Scientist: The surface this minibinder covers is mostly helical, with some strand and loop residues, and belongs to a transcriptional repressor from Pseudomonadota.

The target sequence is: MPHTHTNTHSLTDPLMDKVANKCAENGARLTPKRSKLLACLLKSNHALSAYEIIDLFKQQNDENISAMSAYRILEFLEEQQLVHKLQLANKYIACKHIACDHSHETSQFLICIKCSKVREVSIDKAVVEAISHNVTDAGFTLASRQLEVNCVCDKCTQL

The starting binder is: GLSPEERKYLFAKNLLREVVKLGVSEKQFKEAAKELMQWVKGDSKKLRKEVKKLIKKAFKKLKAQ

Predicted structure:
């Protein structure tokens, strides 16, 4: 007899099962609605605002979600380190490494300022140390090792 | 650090700031505001009053855009 508390919802069942288990280890529950919203972000290679997520949620699930519900779910997903809020863009992306068993400390988020395409890349540790050194020399301390970089993607460069 | 009511206040403040920045419709704003008030219905009078103030300020900003 299947124990199907996570199997009723998703096109990405094996990944979502792993995510649900990681949430449960933290004393949290990946509800069907939380899973569906995360799936919207996982399918996108663009950073999305909360209202863009609401529209995608309706398109993909034939189901409405309120702004309040979307923001509360996004807060939950951020707390579980499944979603990253891009502070400068005021948009959200799914963490591409959510299946990993450990955090990636040296991620860089490349954000296209024209179309919001996002790519998460690893930063060379020496580059992070150089940035940290310059920041310290200026009288500041890095608050995060995950850096957001405004860029222009190849498609938008060719326009 | 923050109490449960302080966390709710900050959440409401941030949500309202974001919906104004996004330039949502008045209908979308009113729906979000209604849910915020329902969410704090069981909380203190002080919190409910402060969230109402946030909503009024945000609505004025939305209409001014």
């Amino acid at each position: 007899m299947p124990h199907t508390h996570t199997n009723t919802h998703s096109l990405t069942d094996p990944l979502m099962d792993k995510v649900a288990n990681k949430c449960a280890e933290n004393g949290a529950r990946l509800t069907p609605k939380r899973s569906k919203l995360l799936a919207c972000l996982l399918k996108s290679n663009h950073a999305l605002s909360a209202y863009e997520i609401i529209d995608l949620f309706k398109q993909q699930n034939d189901e409405n979600i309120s702004a309040m519900s979307a923001y509360r779910i996004l807060e939950f997903l951020e707390e579980q380190q499944l979603v990253h809020k891009l502070q400068l863009a005021n948009k959200y992306i799914a963490c591409k490494h959510i299946a990993c068993d450990h955090s990636h400390e040296t991620s860089q988020f490349l954000i296209c300022i024209k179309c919001s395409k996002v790519r998460e890349v690893s930063i060379d540790k020496a580059v992070v140390e150089a940035i940290s050194h310059n920041v310290t020399d200026a009288g500041f301390t890095l608050a995060s090792r995950q850096l957001e970089v405004n860029c222009v993607c190849d498609k938008c460069t060719q326009l | 650090g923050l109490s449960p009511e302080e966390r709710k206040y900050l959440f409401a403040k941030n949500l309202l700031r974001e919906v104004v920045k996004l330039g949502v419709s008045e209908k979308q704003f009113k729906e979000a505001a209604k849910e915020l008030m329902q969410w704090v219905k069981g909380d203190s009078k002080k919190l409910r009053k402060e969230v109402k103030k946030l909503i009024k300020k945000a609505f004025k900003k939305l209409k001014a855009q």

How do they meet?

Colleague: The binder's first helix lies against target Tyr51, Met68 and Tyr71, while its second helix also reaches Tyr51 and Met68. All the structures and outcomes we discuss are computed predictions, plausible but untested by experiment.

Scientist: What happens with Ala32Asn, in the binder's second helix?

Colleague: Ala32 only grazes target Tyr51. The variant scores below the starting design, which stays in place. It has no reliable pose, so I can only suggest that a larger, polar side chain fits poorly there.

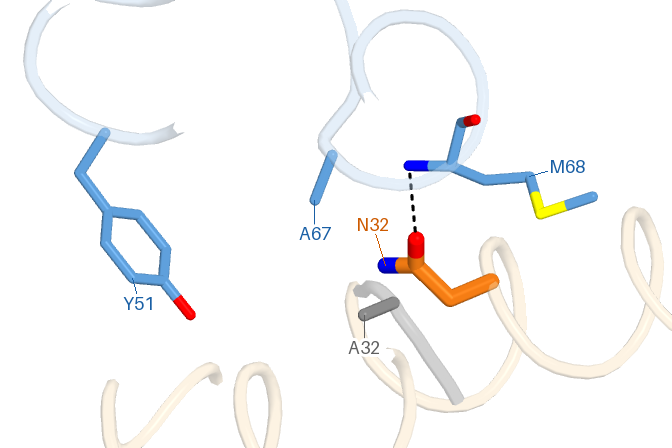
Ala32Asn near target Tyr51, Ala67 and Met68, with the old side chain gray, the new one orange and target residues blue. Only one of the repeated predictions is pictured each time, with dashes for its possible hydrogen bonds; the text follows the consensus of the predictions, so the two can differ.

Scientist: And Leu36Tyr/Trp39Tyr, further along that helix?

Colleague: Both original residues rest against target Met68. The pair is predicted to impair binding severely, and no dependable placement emerges. Tyrosines may fit badly around the methionine, but I can't apportion the loss between them.

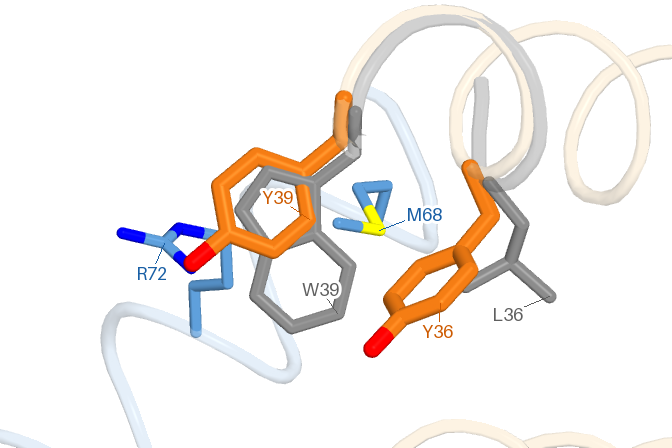
Leu36Tyr/Trp39Tyr overlaid on the earlier pose, with target Met68 and Arg72.

Scientist: What about Val24Ile/Glu35Ser?

Colleague: Val24, in the binder's loop, touches target Tyr51. Glu35, in the second helix, hydrogen-bonds to target Ser66 and lies against Met68. This variant scores far below the start, with its position uncertain. Serine may be too short to replace glutamate, though the bulkier isoleucine could also matter.

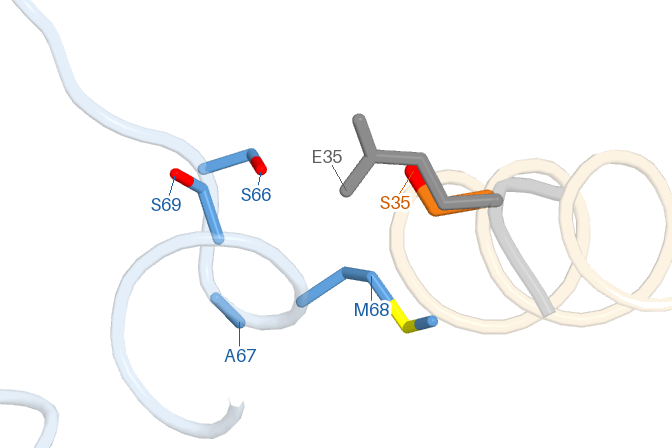
Glu35Ser overlaid on the earlier pose, with target Ser66, Ala67 and Met68.

Scientist: Gln28Asn/Glu35Asp shortens two side chains in the second helix. How does it fare?

Colleague: Gln28 contacts target Tyr51, and Glu35 meets Ser66 and Met68. Shortening both is predicted to be very harmful. The new contacts can't be placed with confidence, but since the amide and acid groups remain, reach probably matters at one or both positions.

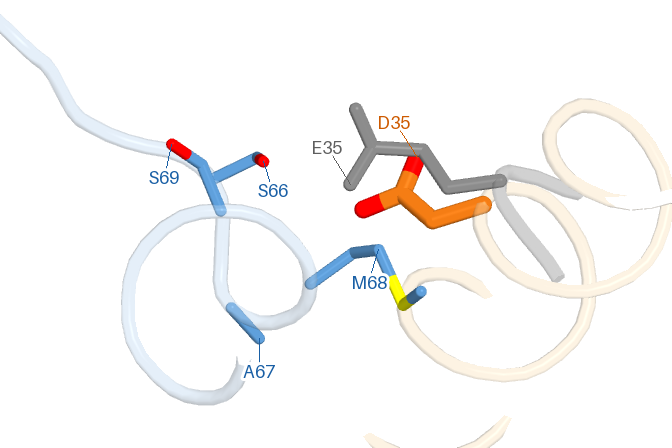
Glu35Asp beside target Ser66, Met68 and Ser69.

Scientist: And Phe11Thr/Glu35Gln?

Colleague: Phe11, in the first helix, nestles among target Met68, Tyr71, Arg72 and Glu75, while Glu35 supplies the bond to Ser66. The variant scores far below the start and lacks a trustworthy pose. Losing the broad aromatic surface is a plausible cause, but so is losing the charge at position 35.

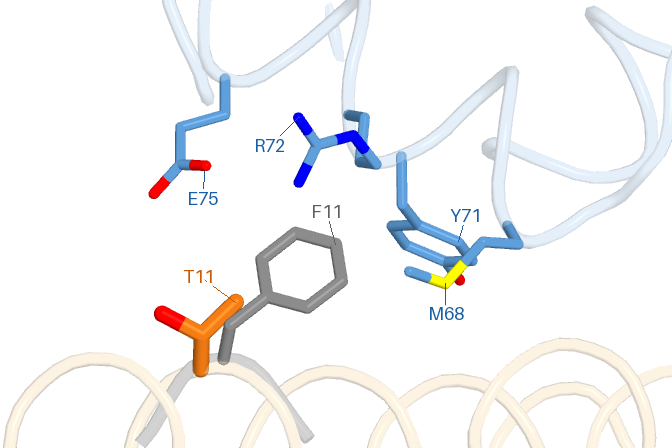
Phe11Thr overlaid on the earlier pose, with target Met68, Tyr71, Arg72 and Glu75.

Scientist: What does Leu22Glu do, near the end of the first helix?

Colleague: Leu22 sits against target Ser49 and Tyr51. The mutation is predicted to improve binding, making this the best design so far. Glutamate keeps the Tyr51 contact and adds a hydrogen bond to Ser49. This spot seems to suit a carbon stem beside the ring and a polar tip that can accept a bond from the serine.

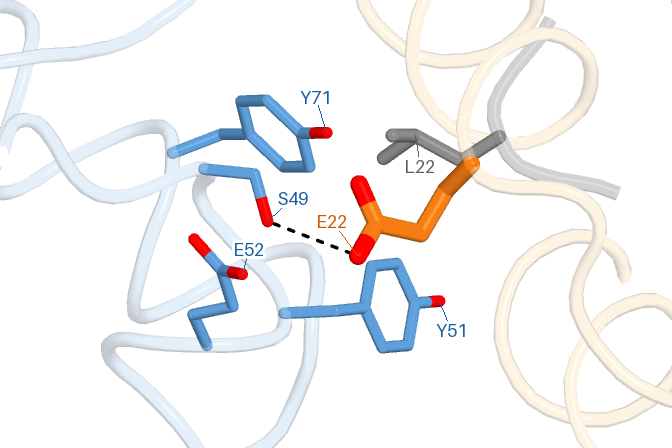
Leu22Glu with target Ser49, Tyr51, Glu52 and Tyr71.

Scientist: With Glu22 carried forward, what about Arg17Val in the same helix?

Colleague: Arg17 puts a positive charge near target Lys85, which is also positive. The variant scores about level with the best design so far and isn't kept. Valine makes no lasting target contact, and any repulsion it relieves apparently counts for little.

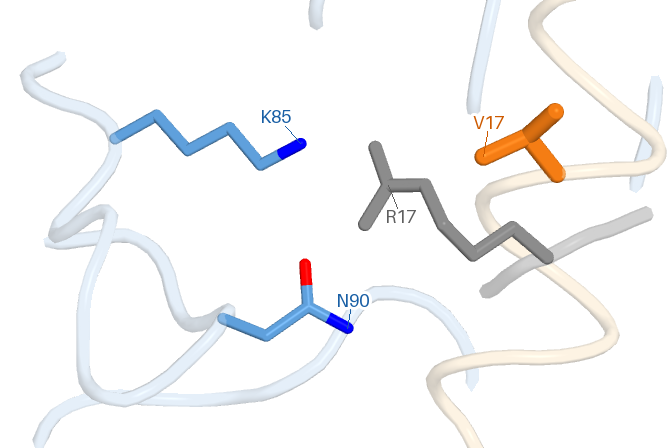
Arg17Val near target Lys85 and Asn90.

Scientist: And Glu22Thr/Trp39Tyr?

Colleague: Glu22 bonds to target Ser49 and touches Tyr51, while Trp39 covers Met68. Together these mutations are predicted to impair binding greatly. Threonine loses the hydrogen bond and merely brushes target Tyr51, Tyr71 and Asn90, whereas the new tyrosine still meets Met68. The lost bond may contribute, though the smaller ring could too.

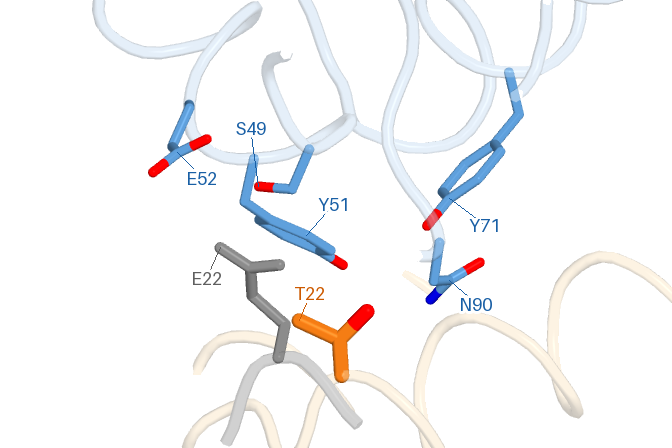
Glu22Thr with target Ser49, Tyr51, Tyr71 and Asn90.

Scientist: How does Leu36Trp do on its own?

Colleague: In the best design so far, Leu36 makes only light contact with target Met68. Tryptophan scores far below it, leaving no convincing bound arrangement. There may be too little room for a large ring, which would also fit the earlier variant carrying tyrosine here.

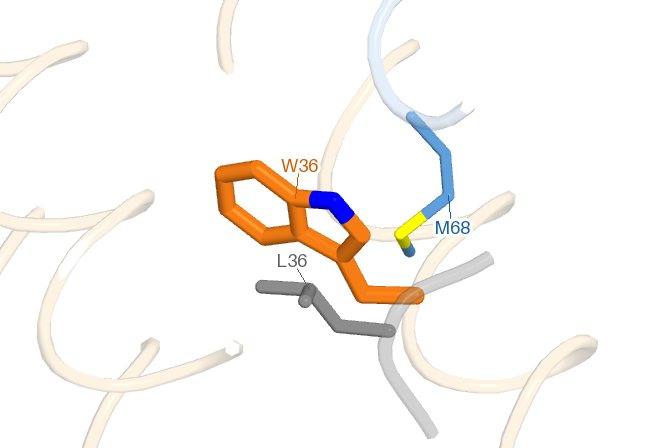
Leu36Trp beside target Met68.

Scientist: And Trp39Leu?

Colleague: Trp39 lies against target Met68. Replacing it is predicted to be harmful. Leucine still touches Met68, so the contacts alone don't explain the drop. Perhaps the broad indole ring covers the methionine more fully.

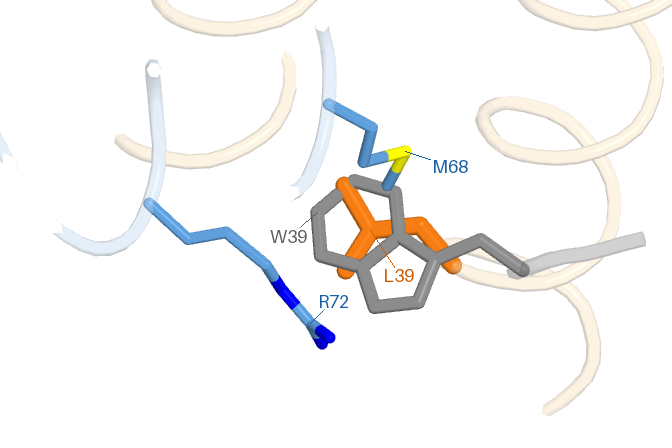
Trp39Leu with target Met68 and Arg72.

Scientist: Back in the first helix, what about Leu15Met?

Colleague: Leu15 contacts target Met68 and Tyr71. This variant scores above the best design so far and takes its place. Methionine keeps both contacts and reaches target Ala67. Elsewhere, binder Phe11 regains contact with target Glu75, and binder Glu35 adds a hydrogen bond to the Met68 backbone. A flexible, unbranched chain may let both helices settle more snugly.

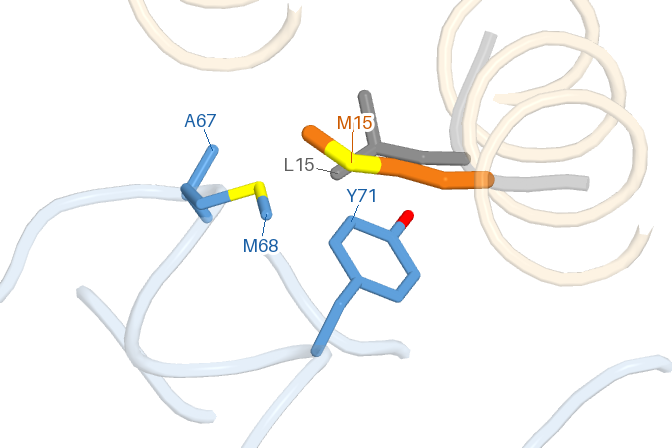
Leu15Met with target Ala67, Met68 and Tyr71.

Scientist: Starting from Met15 and Glu22, what does Val24Met do?

Colleague: That loop valine rests on target Tyr51. The mutation is predicted to be very harmful. Methionine holds no consistent contact with the target, suggesting that compact valine fits against the ring in a way the longer, more mobile chain cannot.

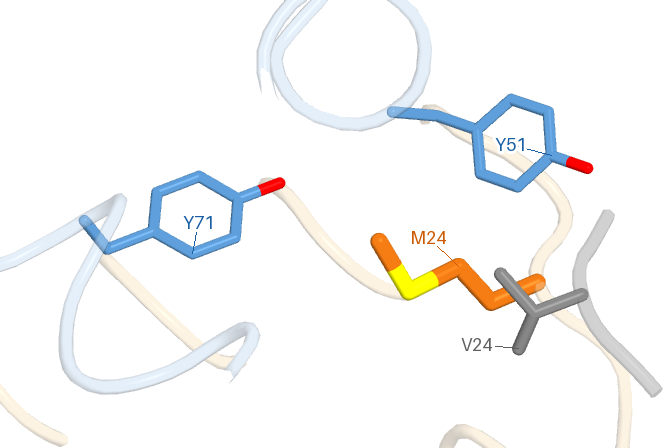
Val24Met near target Tyr51 and Tyr71.

Scientist: And Met15Asn?

Colleague: Met15 spans target Ala67, Met68 and Tyr71. With asparagine, the variant scores far below the best design so far. Only the Tyr71 contact survives. A short, polar amide probably covers this nonpolar patch much less well than either leucine or methionine.

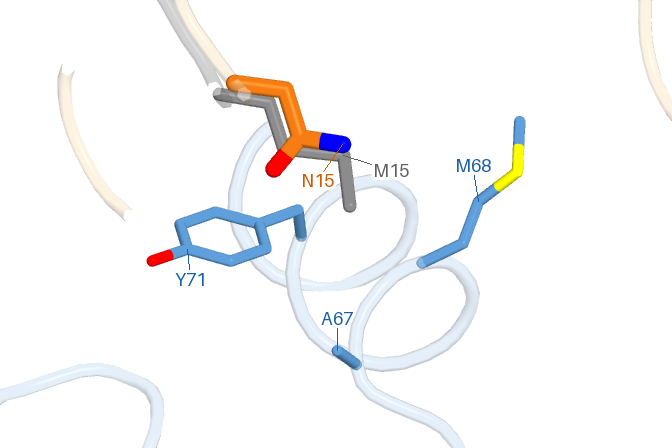
Met15Asn with target Ala67, Met68 and Tyr71.

Scientist: What happens with Glu18Ile, one turn along the helix?

Colleague: Glu18 touches target Tyr71 and forms a salt bridge with Lys85. The change is predicted to impair binding sharply. Isoleucine keeps the Tyr71 contact, its backbone hydrogen-bonds to target Asn90, and binder Lys21 gains a bond to the backbone of target Gln87. However, the salt bridge goes and binder Met15 loses target Ala67. Those losses may outweigh the gains.

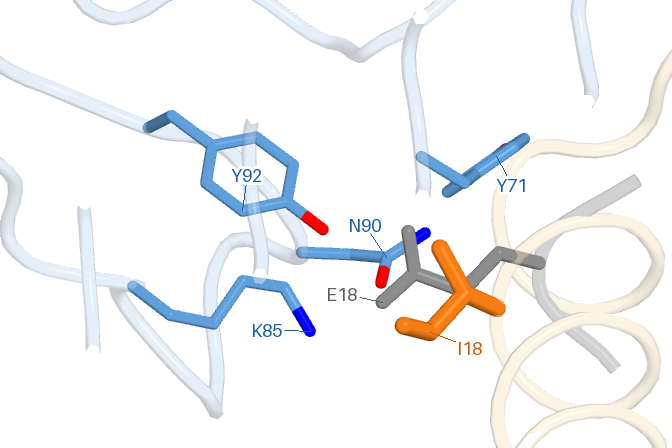
Glu18Ile with target Tyr71, Lys85, Asn90 and Tyr92.

Scientist: And Glu18Trp?

Colleague: It replaces the same glutamate, with its Tyr71 contact and Lys85 bridge. The swap is predicted to be harmless but brings no gain, so it isn't kept. Tryptophan lies against target Tyr71, Lys85 and Asn90, and its backbone bonds to Asn90. That wider coverage may compensate for the missing salt bridge where isoleucine cannot.

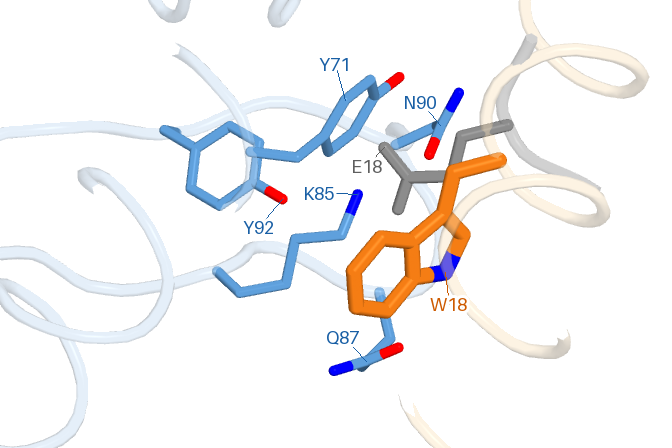
Glu18Trp with target Tyr71, Lys85, Gln87 and Asn90.

Scientist: What about Glu18Ser/Lys21Arg, both in the first helix?

Colleague: Glu18 again starts out meeting target Tyr71 and Lys85, and Lys21 leans on Asn90. The pair is predicted to be helpful, and both mutations are kept. Serine touches Tyr71 and hydrogen-bonds to it and to Asn90, with its backbone also bonding to Asn90. Arginine stays against Asn90 and bonds to the backbones of target Gln87 and Leu88. Binder Glu22 also gains bonds to the backbones of target Ala50 and Tyr51. This network probably more than repays the lost salt bridge, though neither mutation can be credited alone.

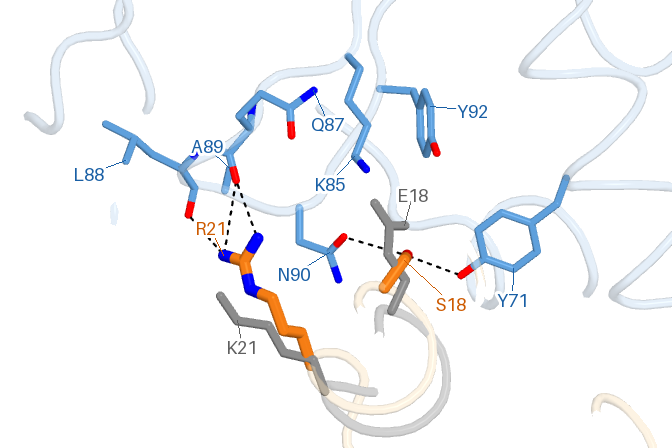
Glu18Ser/Lys21Arg with target Tyr71, Lys85, Gln87, Leu88 and Asn90.

Scientist: Which design is best overall?

Colleague: The one carrying Leu15Met/Glu18Ser/Lys21Arg/Leu22Glu. It scores far above the start, and its interface is predicted with confidence.

Its sequence is: GLSPEERKYLFAKNMLRSVVREGVSEKQFKEAAKELMQWVKGDSKKLRKEVKKLIKKAFKKLKAQ

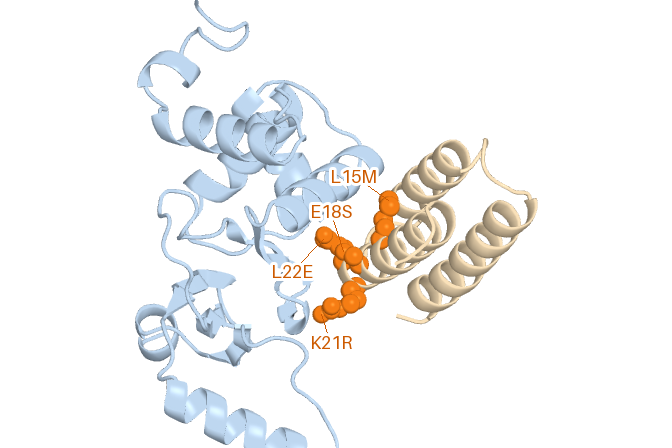
The final complex, with the target pale blue, the binder pale orange and side chains that differ from the start as orange spheres.

Scientist: So what does this target want from a binder?

Colleague: The predictions favor nonpolar cover over target Met68 and Tyr71. In the binder, that means aromatic Phe11 and Trp39, flexible Met15, and aliphatic Val19 and Leu36, with compact Val24 against target Tyr51.

Around that core, they favor hydrogen bonds from side chains of suitable length. Binder Glu22 reaches target Ser49 and the nearby backbone, and Glu35 reaches Ser66 and the Met68 backbone, although no variant changes position 35 alone. A small hydroxyl at 18, paired with arginine at 21, engages target Tyr71, Asn90 and the backbone of Gln87 and Leu88. Binder Arg7 adds a salt bridge to target Glu79, while the one to Lys85 appears replaceable when other contacts compensate.

They argue against asparagine at binder positions 15 or 32, isoleucine at 18, methionine at 24, a bulky ring at 36, and shrinking Trp39 to leucine.